The target is a nucleotidyltransferase domain-containing protein from Chloroflexota, possibly just one domain of it.

Target sequence: MKAMALPRQTRARPRGFPPVAKTLPPAIERLVSELKPEKIILFGSYAYGEPTPDSDVDLLIVMRTRAKAIERYVAVSNILYPRDFPVDIIVKTPKEIKDAARKKSNFFLREIMAKGKVLYERPR

The starting binder is a 64-residue minibinder: MITDEFLQLAASKLDYIPEVFPRFVYGVEKGEKEEEKEAFKELVKYVKAFLRFLEEKKEELENE

Predicted complex (target, then binder):
Amino acid sequence: MKAMALPRQTRARPRGFPPVAKTLPPAIERLVSELKPEKIILFGSYAYGEPTPDSDVDLLIVMRTRAKAIERYVAVSNILYPRDFPVDIIVKTPKEIKDAARKKSNFFLREIMAKGKVLYERPR
Amino acid sequence: MITDEFLQLAASKLDYIPEVFPRFVYGVEKGEKEEEKEAFKELVKYVKAFLRFLEEKKEELENE
């Protein structure tokens, strides 16, 4: 198993939970095993900001799927249940990522891709 | 505009309420007063956070 390089911000602990650095790697391993994603990207305060005790862990899962947005959310949420950290879940396809970049649209997604920390990337 | 990201973020925040509510019920049913009080405070906190999230979106939609 490859050691996961985490931002220092993940040493912080959400209110009522252990430090994110302790709980996030096993959660990523479950996501990888169950979903076979292309990438998992940490964004928001735990990646490049200053988390508070009430901050959510923000995850972007990039995976190939024909499912609609809520079905994607449910699949990820079920794998992470019960939650070991407060989490915001965004699921996009590689095509949706590429289209946002090409069209210079969806500033939210493009900021994640520019500033986020890649926690997992599928080997080529 | 309601995007896929908004739906996923809303669901992410909404799902905390059913995670906490059973702890409150447990505290009430078992007479565990400290758990009852703590779970209720958490419930109020997450309901308020979700309401703020929705209010921010409502403001955005009204300005479109």

The site spans target helices (A69, I70, Y73), strands (V87 to K92) and loops (including D54, D56 and Y81 to P86). All structures and outcomes here are model predictions, so experiments might show something different.

Each mutant is made from the template, the best design so far. Substituted residues are the binder's, and the residues they touch are the target's.

## Mutant 1

The substitution is E to P at position 19, where the glutamate rests against Y81. Would this mutant be predicted to bind more weakly than the template, or more strongly?

Result: Much more weakly, most likely. No reliable complex emerges, perhaps because proline, lacking a backbone NH, distorts the binder's first helix.

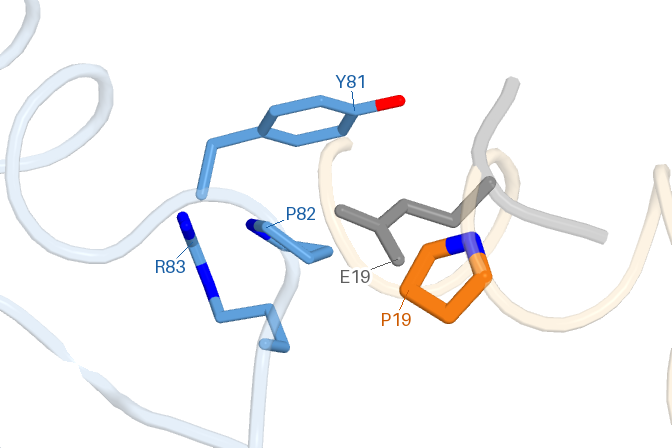
E to P at position 19 near target Y81, P82 and R83, with the old side chain gray, the new one orange and target residues blue. Dashes in these pictures mark polar contacts in a single prediction; the text counts only contacts that most of the models share.

## Mutant 2

Y to A at position 16 removes a ring lying against R83 and P86. Might poorer binding be expected?

Result: No, it should bind better, and it becomes the template. Alanine only grazes R83, but binder E19 now packs against that residue and hydrogen-bonds to its backbone. Removing tyrosine may let the helix settle differently.

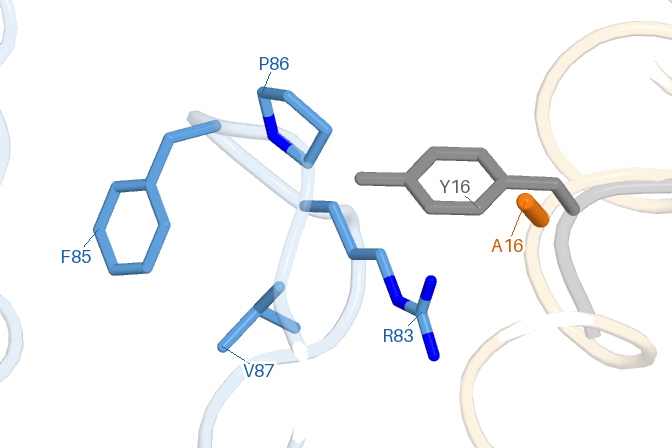
Y to A at position 16, with target R83, F85 and P86.

## Mutant 3

This mutant combines S to D at position 12, D to E at 15 and P to R at 22. The serine touches D88 and hydrogen-bonds with R83 and the I89 backbone, the aspartate hydrogen-bonds to Y73, and the proline has no lasting contact. Is it predicted to outperform the template?

Result: No, it underperforms badly, with no dependable placement. An acid beside target D88 could be repelled, though no substitution is isolated.

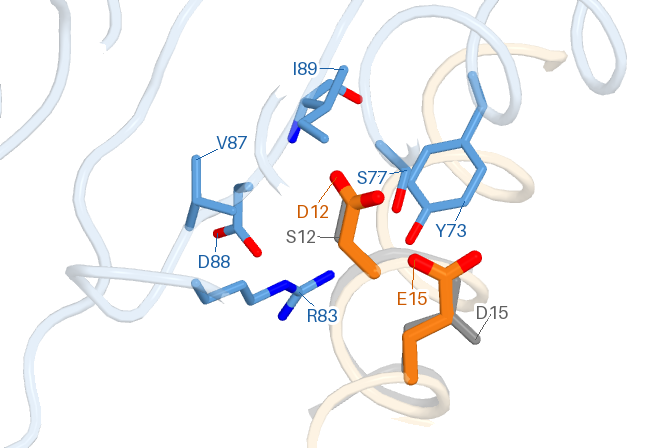
S to D at position 12 and D to E at 15, overlaid on the earlier pose, with target Y73, D88 and I89.

## Mutant 4

A to W at position 16 comes with P to N at 18. The alanine grazes R83, and the proline has no regular partner. Should the target find this a stronger partner?

Result: No, a far weaker one is predicted. The binding arrangement is uncertain, so contacts cannot show which substitution matters.

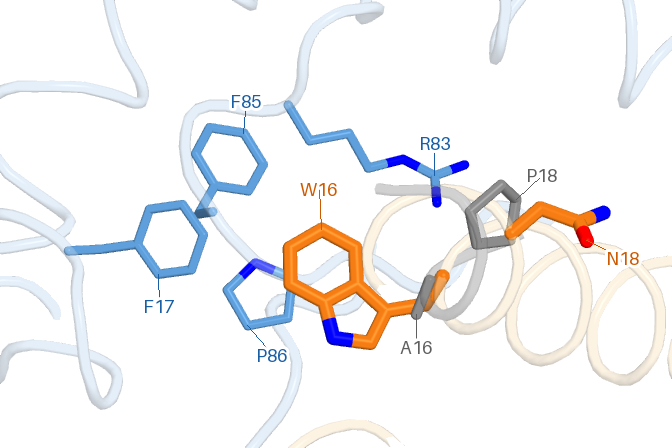
A to W at position 16 and P to N at 18, with target F17, R83 and P86.

## Mutant 5

D to F at position 15 replaces a hydrogen-bond partner of Y73, and A to R at 16 replaces the alanine near R83. Does predicted affinity rise or fall?

Result: It falls. Binder F15 still packs against Y73 but cannot hydrogen-bond to it. Binder R16 forms salt bridges with D56 and D88, yet sits near the positive R83. Binder E19 gains a salt bridge to R83, but both it and binder S12 lose backbone-mediated hydrogen bonds there. These losses may outweigh the gains.

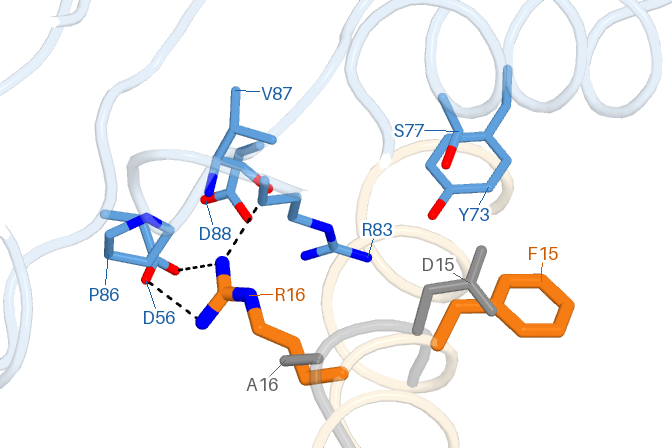
D to F at position 15 and A to R at 16, with target D56, Y73, R83 and D88.

## Mutant 6

A to W at position 16 is now paired with P to E at 22. The alanine skims R83, and the proline makes no steady contact. Is binding lost in the prediction?

Result: No, much is gained, and this becomes the template. Tryptophan nestles against F17, R83, F85 and P86, while glutamate brushes Y81. The large ring plausibly suits this mostly nonpolar patch, and removing proline may steady the helix. Mutant 4 also carries tryptophan, so its benefit apparently depends on context.

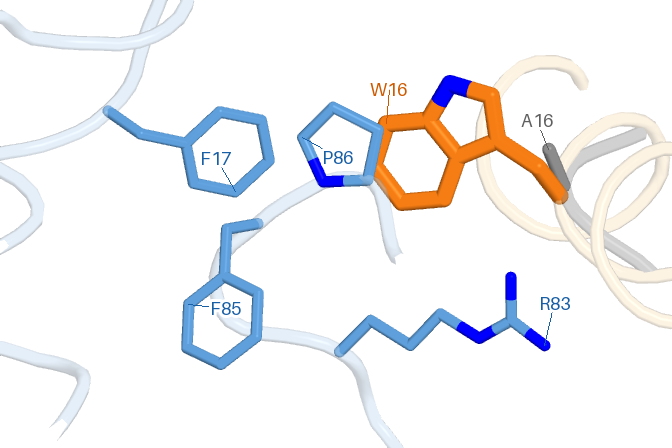
A to W at position 16, with target F17, R83, F85 and P86.

## Mutant 7

The substitutions are P to N at position 18, F to Y at 21 and Y to R at 46. Only the last old residue reaches the target, lightly touching D54 and P86 from the second helix. Would modelled binding be weaker or stronger?

Result: Stronger, most likely, and all three carry forward in the new template. Arginine forms a salt bridge with D56, hydrogen-bonds to the D54 backbone and lies against P86. The other two stay out of steady contact, while binder D15 gains a hydrogen bond to S77. Positive charge beside the acidic loop is a likely, though unisolated, contributor.

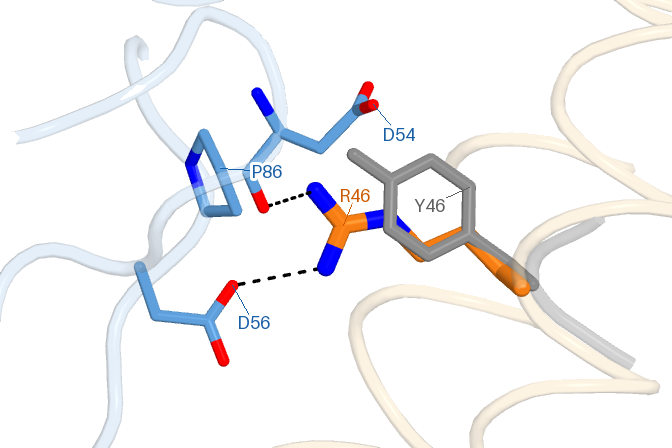
Y to R at position 46, with target D54, D56 and P86.

## Mutant 8

This mutant has D to E at position 4, E to R at 5 and E to P at 22. The aspartate touches A69. Binder E5 pairs with K92, hydrogen-bonds to N106 and packs against I90 and F108, while binder E22 now hydrogen-bonds to Y81. Might we expect poorer binding?

Result: Yes, far poorer, with no trustworthy complex. Reversing the charge facing K92 and returning proline to the helix could both hurt.

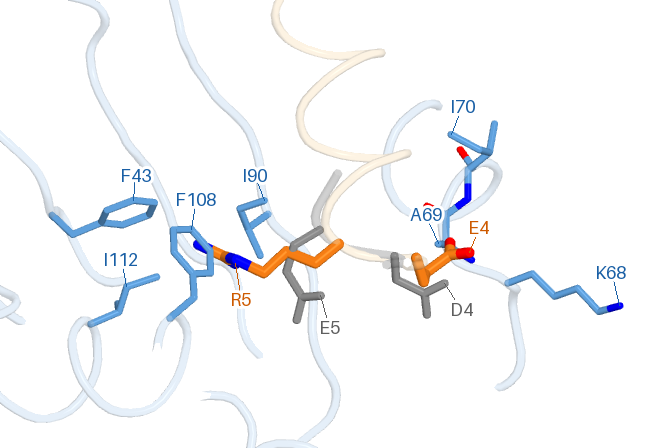
D to E at position 4 and E to R at 5, overlaid on the earlier pose, with target A69, I90 and F108.

## Mutant 9

Q to S at position 8, L to R at 9 and E to F at 19 come together. The glutamine hydrogen-bonds to the A69 and V91 backbones, the leucine lies on D88 and I90, and the glutamate salt-bridges R83. Does the mutant outperform the template in modelled binding?

Result: No, it falls far short and finds no convincing position. Serine may be too short, arginine too polar for I90, and phenylalanine cannot pair with R83; their shares are unknown.

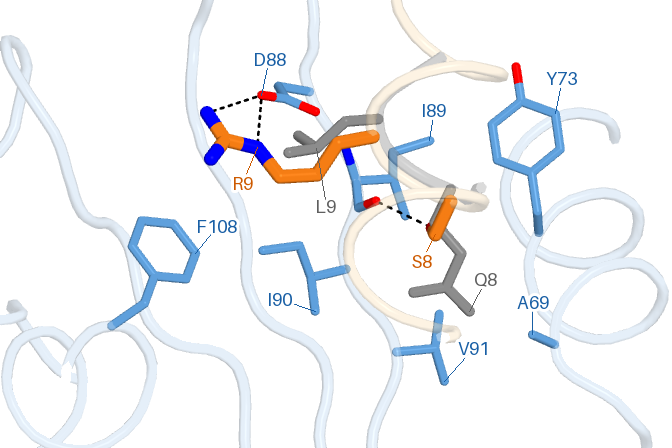
Q to S at position 8 and L to R at 9, with target A69, I90 and V91.

## Mutant 10

E to H at position 22 replaces the partner of Y81, and R to Q at 46 replaces that of D54, D56 and P86. Is a stronger partner for the target expected?

Result: No, a weaker one. Neither new side chain keeps a lasting contact, and the lost salt bridge plausibly contributes.

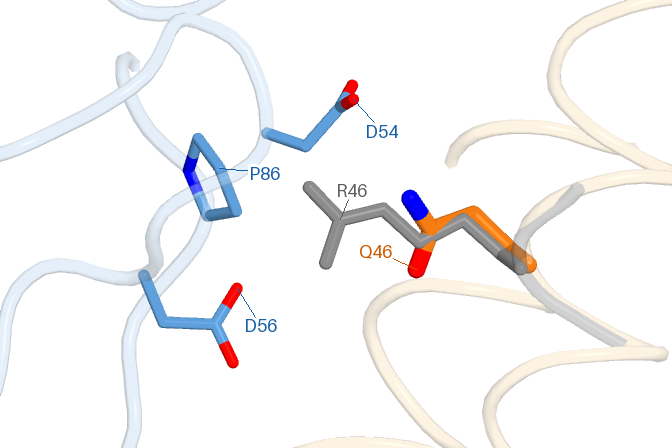
R to Q at position 46, with target D54, D56 and P86.

## Mutant 11

Here S to D at position 12 joins D to S at 15 and R to E at 46. The old residues hydrogen-bond with I89, with Y73 and S77, and with D54, respectively. Does the mutant gain or lose computed affinity?

Result: It loses a great deal, and its placement is unreliable. New acids facing D88 and D56 suggest repulsion, though the shortened side chain at 15 may also matter.

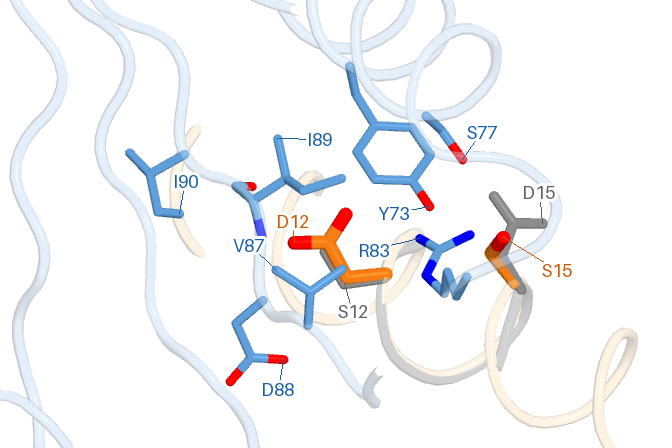
S to D at position 12 and D to S at 15, overlaid on the earlier pose, with target Y73, S77 and D88.

## Mutant 12

The substitutions are L to Y at position 7, E to Y at 22 and R to L at 46. The old side chains meet I70, Y81 and the D54 to D56 loop, respectively. Is predicted binding lost?

Result: Yes, it declines sharply. Binder Y7 hardly reaches I70, the other two lose steady contact, and binder W16 slips off F85. The losses probably add up.

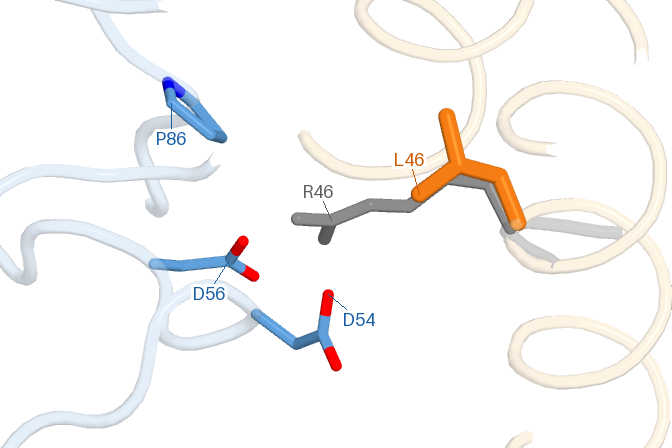
R to L at position 46, with target D54, D56 and P86.

## Mutant 13

E to Q at position 19 neutralizes a residue that touches Y81 and P82 and salt-bridges R83. Would predicted binding be weaker or stronger?

Result: Probably neither; it is roughly equal, and the template stays. Glutamine loses Y81 and the salt bridge but keeps the other packing and the hydrogen bond to the R83 backbone. Binder D15 now pairs with R83, possibly compensating.

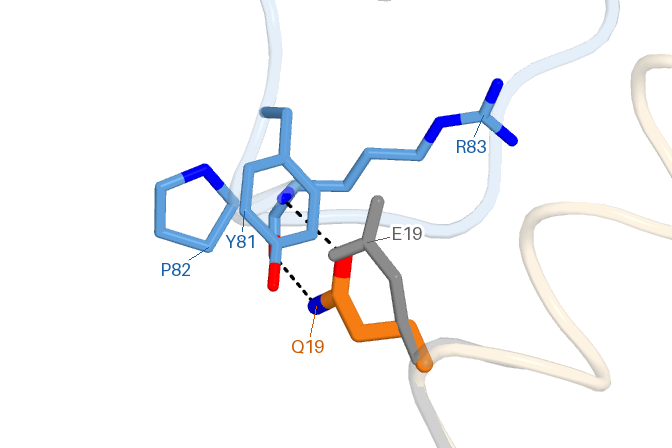
E to Q at position 19, with target Y81, P82 and R83.

## Mutant 14

L to A at position 7 shortens a side chain resting on I70. Might this be expected to bind more poorly?

Result: Yes, poorer binding is expected. Alanine still touches I70 but presumably buries less nonpolar surface.

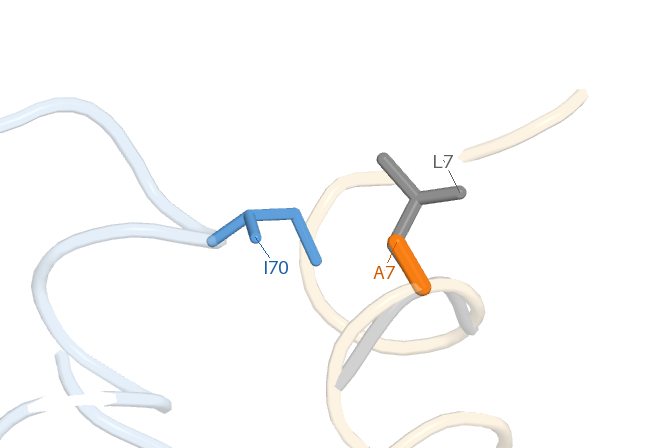
L to A at position 7, with target I70.

## Mutant 15

E to D at position 42 shortens an acid near the likewise negative D54. Should it outperform the template?

Result: No, they are predicted to perform alike, and the template stays. The like charges remain close, which may explain the tie.

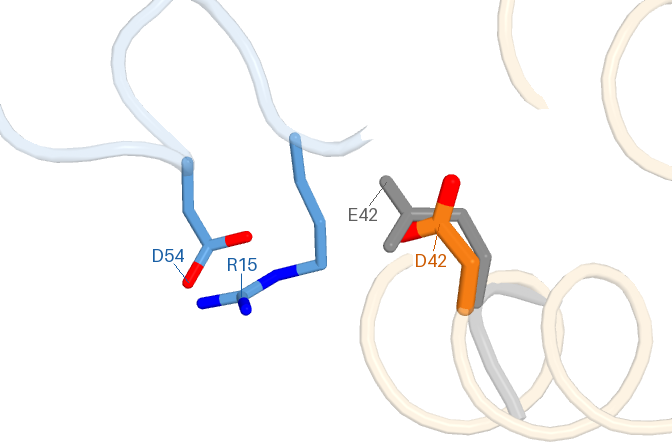
E to D at position 42, with target R15 and D54.

## Mutant 16

This mutant has Q to E at position 8, W to Q at 16 and E to R at 22. The old residues meet the A69 and V91 backbones, the patch around F85, and Y81, respectively. Does the prediction give the target a stronger partner?

Result: No, a much weaker one, without a credible complex. Glutamate cannot donate hydrogen bonds as glutamine does, and the large ring is gone; either could matter.

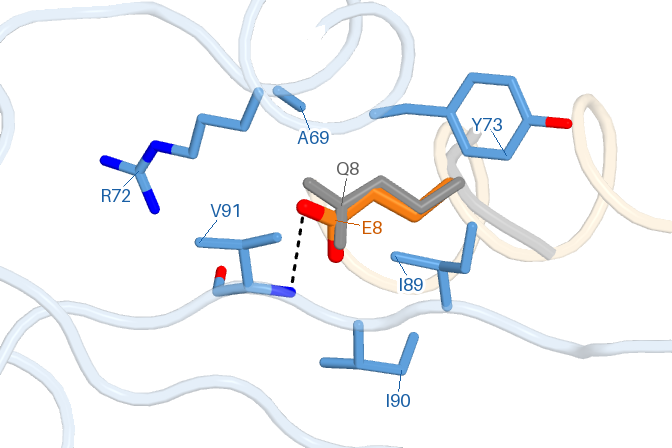
Q to E at position 8, with target A69, I90 and V91.

## Mutant 17

D to Y at position 4 accompanies L to K at 9. The aspartate touches A69 near E96, and the leucine covers D88 and I90. Is modelled affinity gained or lost?

Result: Much is lost, and the binder's position is uncertain. As in mutant 9, a charge replacing leucine may suit I90 poorly, though neither mutant isolates it.

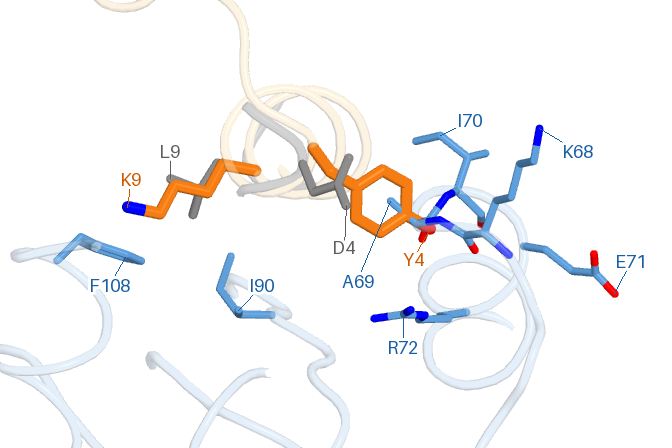
D to Y at position 4 and L to K at 9, overlaid on the earlier pose, with target A69, I90 and F108.

## Mutant 18

K to Q at position 13 neutralizes a lysine that salt-bridges D56 and D88. Is binding predicted to be lost?

Result: Yes, it drops steeply, leaving no dependable complex. This lone substitution suggests that the acidic pair needs a positive partner.

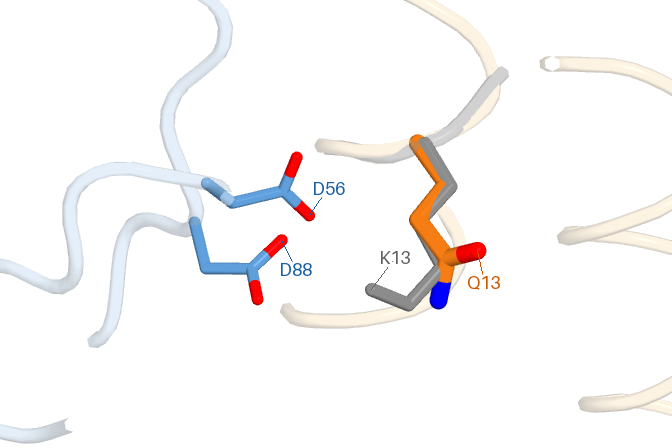
K to Q at position 13, overlaid on the earlier pose, with target D56 and D88.

## What the target wants

Mutant 7 is the best design overall, with a confidently modelled interface and far better predicted binding than the start. It carries the new residues W16, N18, Y21, E22 and R46.

Final sequence: MITDEFLQLAASKLDWINEVYERFVYGVEKGEKEEEKEAFKELVKRVKAFLRFLEEKKEELENE

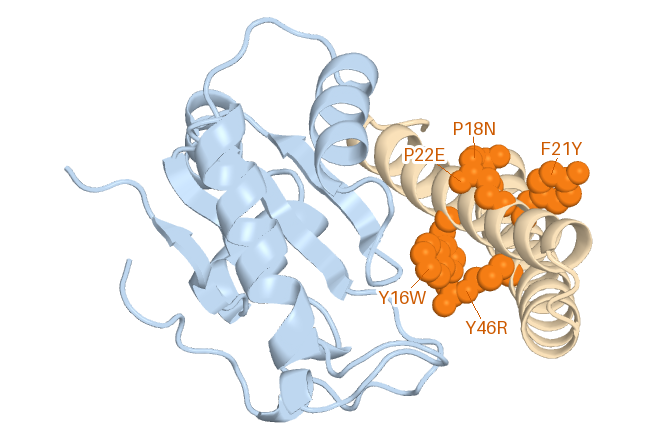
The final complex, with the target pale blue, the binder pale orange and side chains that differ from the start as orange spheres.

The predictions favor positive charge facing target D56 and D88, most clearly from binder K13 and probably from R46. They favor binder L7 against I70 and, when accompanied by E22, tryptophan at 16 against F17, F85 and P86.

Evidence from combined substitutions also supports keeping the binder's acidic E5 by K92, its hydrogen-bonding Q8, S12 and D15, and its nonpolar L9 on I90. Binder position 19 accepts glutamate or glutamine, and 42 either acid.

The predictions disfavor proline at binder position 19, alanine at 7 and neutral glutamine at 13. Less certainly, they argue against acids at 12 or 46 and positive charge at 5 or 9.